The target is adenosylmethionine decarboxylase from Candidatus Poseidoniales.

Target sequence: MANAHGVHILADYTGFFPKLDNTGEWILSLMEQVIDESTANRVHSHIEEFDGTSSPPGFAAVVLLDESHLTAHCYSEKGWLSIDCFTCGSTNPGAIIDAMHSAIQDASPGIKLEKRKTEARFTNG

Starting minibinder: MSDERKEQLIEDLKEDFAESYRSQLELFGEESENGGEDDTEDIEAMYQNDLRVADKIYEKLMQ

Structure prediction before any mutation:
């Protein structure tokens, strides 16, 4: 019998073209705010900007929680945005994704949710 | 935070980067209905960037 380690929720969007001066910074700040308003404890924040030299331009933002994470990927020229949340313990990843969705939709009204998927993560143990 | 917990955080992150990569391939790869071009190479390049980001975060956590 497999024991669940945690729950992963992903949400993939198209049409993400917010009218912001620094979209990556905005996304990371939003992620930190959503996490800080949740029951989770933030451990680390990181954002990496990609200039298009060896990969598509965009960014990857990561907020680590105690035994959990929230991430965002953006392909800036294509308007793709991917949000991922993995939690174990009592933190509700659905609530985190819902809060992210509401703010993202307000900032980029033309955005379209293409896929949302929930998966349990199991360990051998 | 113990080193074991830091390592687990990074392993979980990498697992989800891989899942996101697979999801993006399903949406935008060879069979994407939205584009004329196959975006598989761009998606793979971004996944490699994600792996480098995870390693960079790990190094900072282990300092």
């Amino acid at each position: 019998m497999a024991n669940a380690h945690g729950v992963h929720i992903l949400a993939d969007y198209t049409g993400f073209f917010p009218k912001l001066d620094n979209t990556g910074e905005w996304i990371l700040s939003l992620m930190e705010q959503v996490i800080d308003e949740s029951t989770a404890n933030r451990v680390h924040s990181h954002i990496e900007e990609f200039d298009g030299t060896s990969s598509p331009p965009g960014f990857a933002a990561v907020v680590l929680l105690d035994e959990s994470h929230l991430t965002a990927h953006c392909y800036s020229e294509k308007g793709w945005l991917s949000i991922d949340c993995f939690t174990c313990g009592s933190t509700n990843p659905g609530a985190i994704i819902d809060a992210m969705h509401s703010a993202i939709q307000d900032a980029s009204p033309g955005i379209k949710l293409e896929k949302r998927k929930t998966e349990a993560r199991f360990t051998n143990g | 935070m113990s080193d074991e917990r830091k390592e687990q955080l990074i392993e979980d992150l990498k697992e989800d980067f891989a899942e996101s990569y697979r999801s993006q391939l399903e949406l935008f790869g060879e069979e994407s209905e939205n584009g004329g071009e196959d975006d598989t190479e761009d998606i793979e390049a971004m996944y490699q960037n994600d792996l480098r980001v995870a390693d960079k975060i790990y190094e900072k956590l282990m300092q």

All structures and binding outcomes here are computed predictions, and none has been tested by experiment.

## Variant 1: K60E

Is K60E, in the binder's second helix, a neutral change for predicted binding?

Result: Yes, neutral. Binder K60 rests against target H44. Glutamate keeps that contact and adds hydrogen bonds to target H44 and H46. Histidine is a reasonable partner for a carboxylate, but the new bonds bring no clear benefit, so the starting design remains the parent sequence.

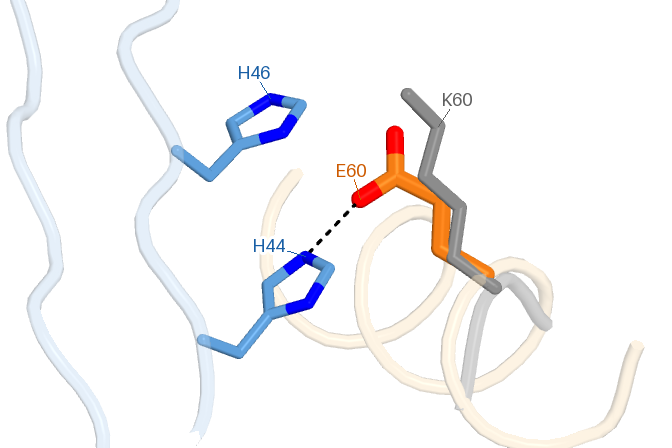
K60E beside target H44 and H46, with the old side chain gray, the new one orange and target residues blue. The close-ups each come from a single predicted structure, whose polar contacts are dashed; the text counts only contacts that most of the models share.

## Variant 2: Q8N+D16A

Relative to the parent sequence, is Q8N+D16A predicted to bind more tightly or more loosely?

Result: Neither; predicted affinity is about the same. Both mutations shorten side chains in the first helix. Binder N8 loses glutamine's contact with target H5. Binder A16 still touches target H69, but gives up aspartate's hydrogen bond to it, the contact with target H8 and the salt bridge with target R121. That salt bridge appears dispensable, although the two mutations could mask each other.

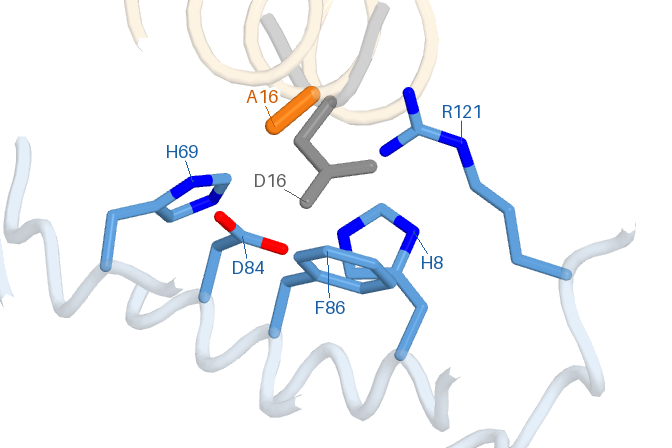
D16A with target H8, H69, D84, F86 and R121.

## Variant 3: S23Q

A quick check on S23Q: is it a predicted gain, loss or wash?

Result: A wash. Binder S23, in the first helix, touches target L10 and hydrogen-bonds to target D12 and K115. The longer glutamine lies against all three but keeps only the bond to D12. Extra surface contact may be offsetting the lost bond.

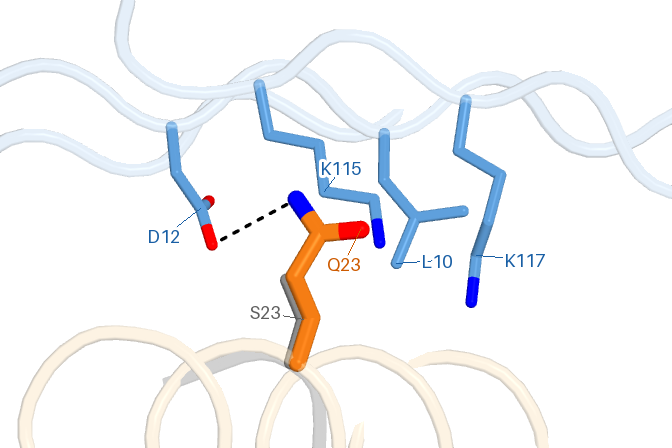
S23Q with target L10, D12, K115 and K117.

## Variant 4: L9F+I57V

With L9F+I57V, is predicted binding increased, decreased or unchanged?

Result: Decreased. In the first helix, binder F9 keeps leucine's contact with target E67 and also reaches target D66, placing a bulky ring beside an acidic loop. In the second, binder V57 keeps target H46 and picks up L64, but loses the H44 and V62 contacts that isoleucine makes. Binder L61 also shifts from target H44 to L64. Either the ring or the reduced packing could be responsible, and both mutations are dropped.

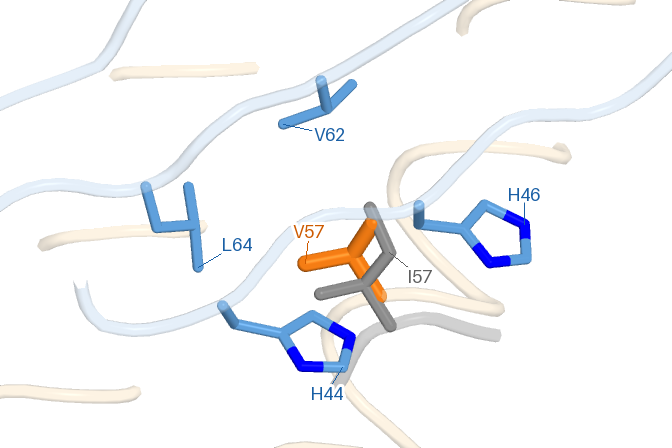
I57V with target H44, H46, V62 and L64.

## Variant 5: L13N+F28Y

Which tag fits the prediction for L13N+F28Y: better, worse or tie?

Result: Worse. Binder L13, in the first helix, sits against target V62 and H69, whereas asparagine only grazes them and T71. At the end of that helix, binder Y28 keeps phenylalanine's contacts with target T14 and W80. Replacing a well-seated hydrophobic side chain with a polar one is the likelier cause, but neither mutation is tested alone.

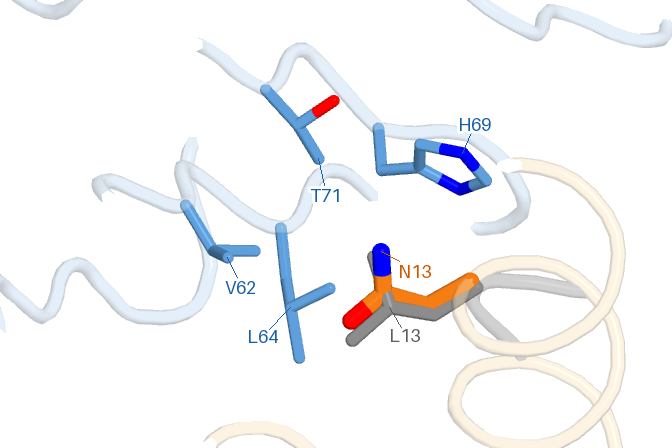
L13N with target V62, L64, H69 and T71.

## Variant 6: S23E+N49H

What is the predicted binding consequence of S23E+N49H?

Result: Decline. Binder E23 forms salt bridges with target K115 and K117, but loses serine's hydrogen bond to target D12 and brings its charge near target E119. Binder E19 also loses its own salt bridge with K117. In the second helix, binder H49 preserves asparagine's contacts with target F50 and S55. Crowded negative charge around position 23 is a plausible explanation, though the histidine cannot be ruled out.

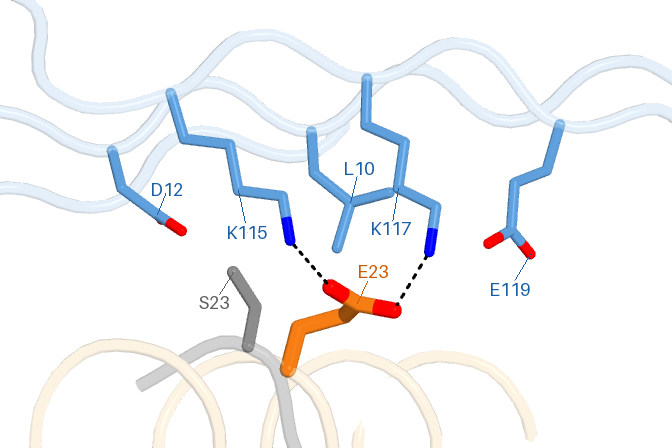
S23E with target L10, D12, K115, K117 and E119.

## Variant 7: D16S

Does D16S leave predicted binding where it is?

Result: No, it is beneficial. Serine keeps aspartate's contact and hydrogen bond with target H69, and replaces the salt bridge to target R121 with a hydrogen bond. The backbone of binder D12 also gains a bond to R121. A small hydroxyl may satisfy these partners without the cost of confining a charge in the interface. That would fit the earlier tie with alanine, paired with Q8N, which removes the charge but offers no side-chain hydrogen bonds. D16S is carried into the parent sequence.

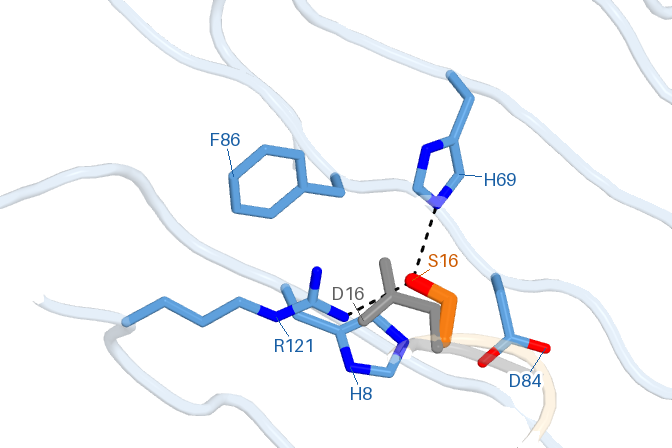
D16S with target H8, H69, D84, F86 and R121.

## Variant 8: L27F+F28S

Should we expect L27F+F28S to be a tighter or a looser binder than the new parent sequence?

Result: Neither; modelled affinity roughly matches. Binder L27 touches target D12, E114 and K115, while phenylalanine retains only E114. Binder S28 holds neither of the contacts that F28 makes with target T14 and W80. The contacts do not explain the tie, but it suggests that this end of the first helix is forgiving.

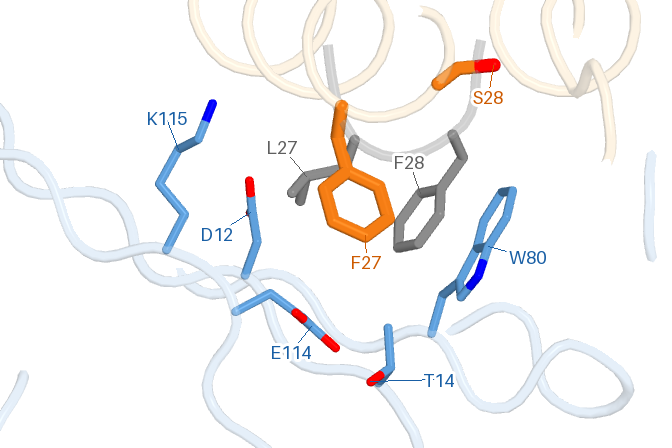
L27F+F28S with target D12, T14, W80, E114 and K115.

## Variant 9: Q8T+D42Y

Gain, loss or wash: what is predicted for Q8T+D42Y?

Result: A wash. Binder T8 only brushes target H5, which glutamine contacts steadily. In the second helix, binder Y42 gives up aspartate's salt bridge with target K78, still touches target P56 and K78, and extends to Y75 and W80. Broader aromatic contact may compensate for the missing charge pair.

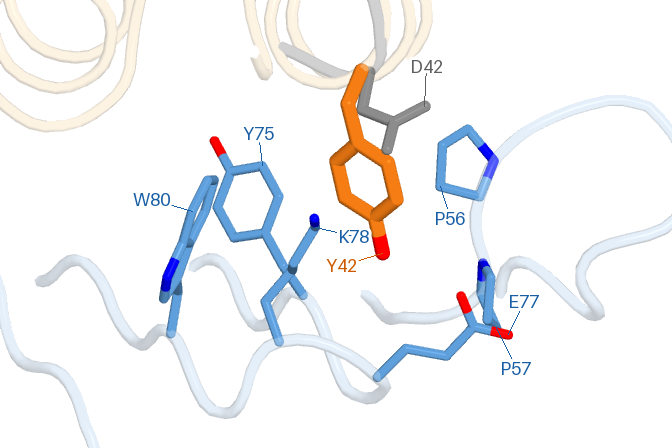
D42Y with target P56, P57, Y75, E77, K78 and W80.

## Variant 10: S23N

How would you classify predicted binding with S23N: increased, decreased or unchanged?

Result: Unchanged. Like serine, asparagine touches target L10 and hydrogen-bonds to target K115, but its other bond goes to target K117 instead of D12. Serine, glutamine and asparagine have now fared alike, suggesting that this mixed patch of charges accepts various uncharged polar side chains.

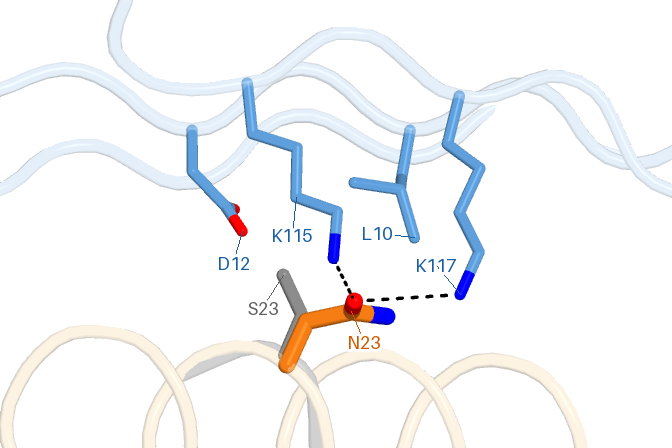
S23N with target L10, D12, K115 and K117.

## Variant 11: S23Q+Q24E

Is S23Q+Q24E predicted to be better, worse or a tie?

Result: Better. Binder Q23 lies along target L10, D12 and K115, hydrogen-bonding to D12 and to the backbone of K115. Next door, binder Q24 bonds only to target S82 in the parent sequence, while E24 bonds to target H73, Y75 and S82 and rests against Y75. Binder S20 also gains a bond to target D84.

Those hydrogen-bond donors may suit a carboxylate well enough to outweigh the like charge of nearby target D12. S23Q alone was neutral before D16S was adopted, which points toward Q24E or the combination, but Q24E is never tested alone. Both mutations join D16S in the parent sequence.

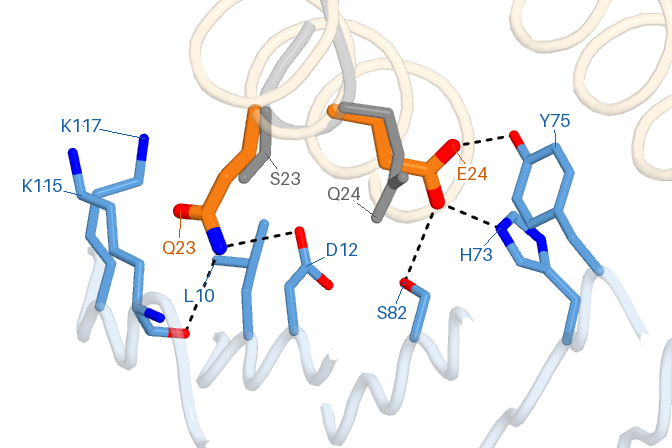
S23Q+Q24E with target L10, D12, H73, Y75, S82, K115 and K117.

## Variant 12: D12I

What verdict describes the predicted effect of the binder mutation D12I?

Result: None. Isoleucine at this first-helix position loses aspartate's hydrogen bond and contact with target H5. It keeps the contact with target F86 and the backbone bond to target R121. That bond needs no particular side chain, which may explain why such different residues fare alike.

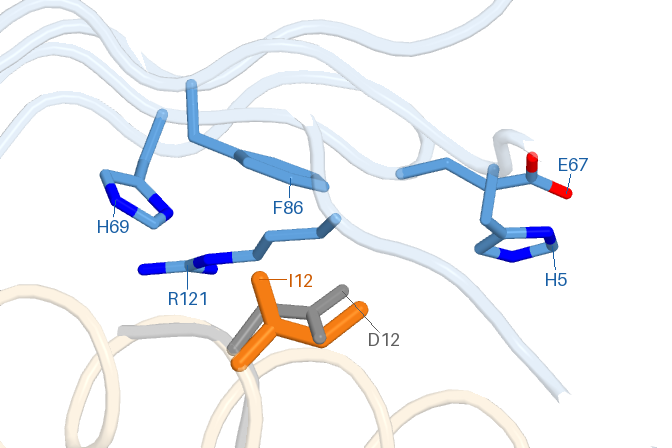
Binder mutation D12I with target H5, E67, H69, F86 and R121.

## Variant 13: R5Q+K60E

Is R5Q+K60E neutral as far as predicted binding goes?

Result: Yes, neutral. Binder R5, early in the first helix, forms salt bridges with target D66 and E67, whereas glutamine hardly reaches E67. Binder E60 hydrogen-bonds to target H44 and H46, where the parent's lysine bonds only to H46. Since K60E was neutral on the starting design, the arginine's salt bridges probably add little, perhaps because water competes for them.

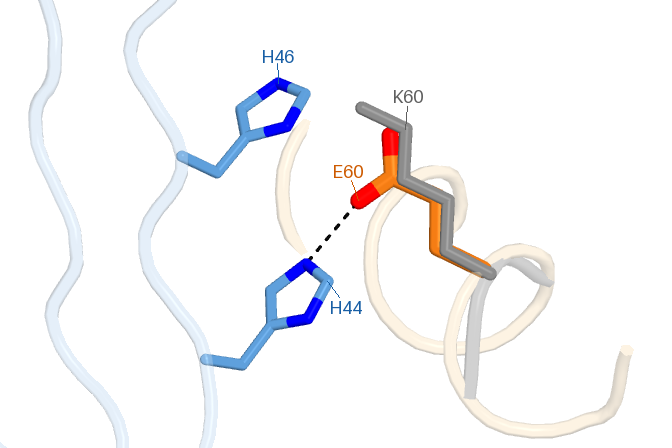
K60E with target H44 and H46.

## Variant 14: N49A

Compared with the parent sequence, is N49A modelled as tighter or looser?

Result: Neither; predicted affinity is much the same. Alanine keeps asparagine's contact with target F50 but cannot make its hydrogen bond to target S55. Nearby, binder M46 gains contact with target P56 and binder V53 with F50, while binder A45 loses S55. This small rearrangement may make up for the missing bond.

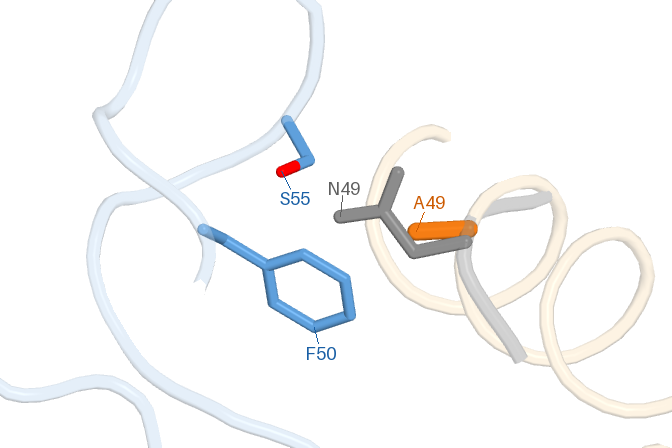
N49A with target F50 and S55.

## Variant 15: R22K

Another quick check: is R22K a predicted gain, loss or wash?

Result: A wash. Neither arginine nor lysine at this position in the binder's first helix makes a lasting contact with the target. The swap also preserves the positive charge, so little effect is expected.

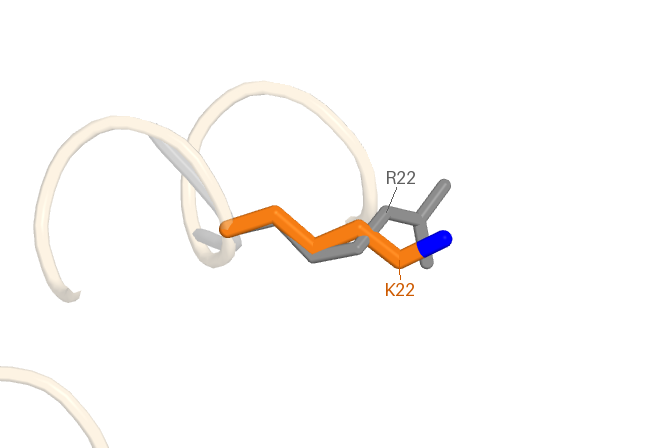
R22K, with no target residue close enough to be drawn.

## Variant 16: A45E

Does A45E increase predicted binding, decrease it or leave it unchanged?

Result: Unchanged. Binder A45, in the second helix, touches target S55, and glutamate extends that contact to target P56. The new charge finds no salt bridge or hydrogen bond on this loop, so the extra reach probably earns little.

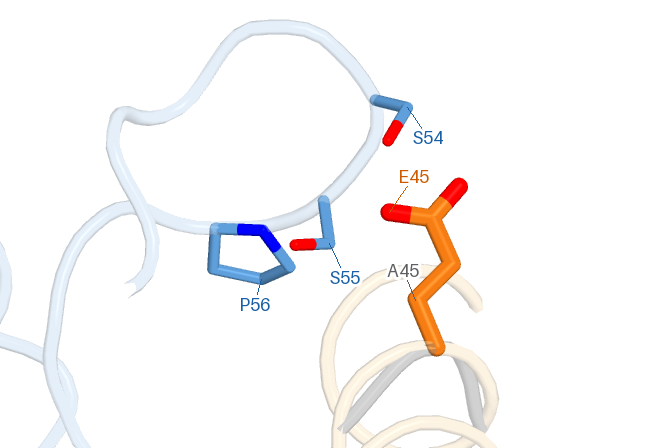
A45E with target S54, S55 and P56.

## Variant 17: D50L

Better, worse or tie: how is D50L predicted to compare?

Result: A tie. Binder D50, in the second helix, hydrogen-bonds to target H73, while leucine leans against the same residue. Binder V53 gains contact with target F50, and binder S20 loses its bonds to target S82 and D84. Histidine can take polar or nonpolar partners, and the gains and losses here seem to balance.

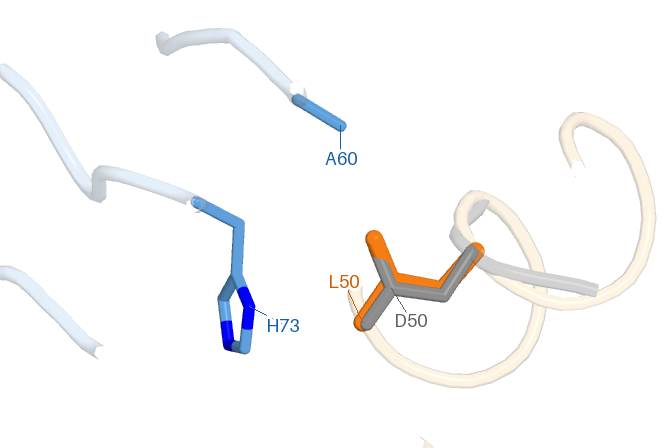
D50L with target A60 and H73.

## Variant 18: D39L

What does D39L do to predicted binding?

Result: Decline. Binder D39, near the start of the second helix, forms a salt bridge with target K78 and touches target W80. Leucine merely touches K78 and loses W80. Farther away, binder Q23 loses its bond to the backbone of target K115. The missing charge pair is a likely cause, although aspartate may also help stabilize the start of the helix. The parent sequence keeps D39.

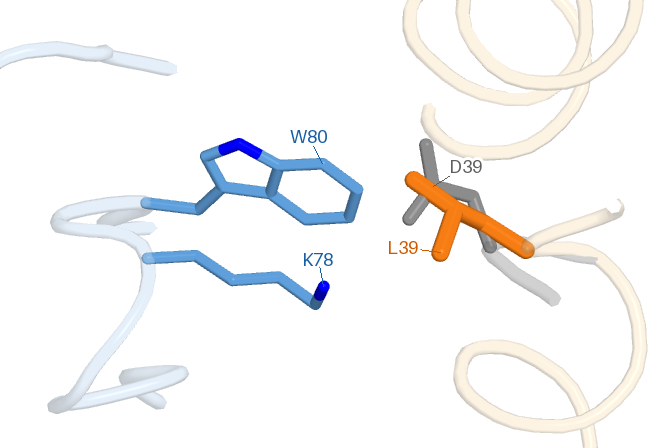
D39L with target K78 and W80.

## The final design

The best design carries D16S+S23Q+Q24E. It is predicted to bind far better than the starting design, with a confidently modelled interface.

Final sequence: MSDERKEQLIEDLKESFAESYRQELELFGEESENGGEDDTEDIEAMYQNDLRVADKIYEKLMQ

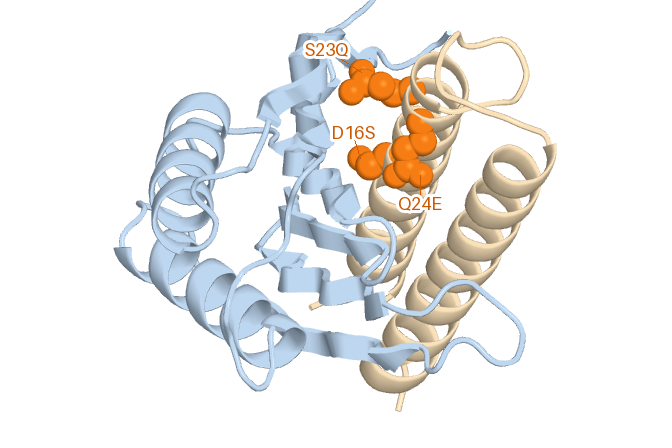
The whole final complex, with the target pale blue, the binder pale orange and the side chains that differ from the start as orange spheres.

## What this target wants

The predictions favor two helices laid across the target's strands, with well-matched polar side chains on the first. At binder position 16, they favor a small, uncharged serine that bonds to target H69 and R121. At binder positions 23 and 24, they favor glutamine and glutamate together, the first along target L10, D12 and K115, the second bonding to target H73, Y75 and S82.

They also favor an aspartate at binder position 39, facing target K78. Hydrophobic binder L13 and I57, which both meet target V62, look worth keeping, though the evidence comes only from paired mutations. The same caution applies to avoiding a bulky ring at binder position 9 or a negative charge at 23.

Binder positions 12, 22, 45, 49, 50 and 60 each tolerate a single substitution, and 5, 8, 27, 28 and 42 tolerate changes made in pairs. An added contact or salt bridge does not guarantee a predicted gain: both improvements come with hydrogen bonds to several neighboring target residues at once.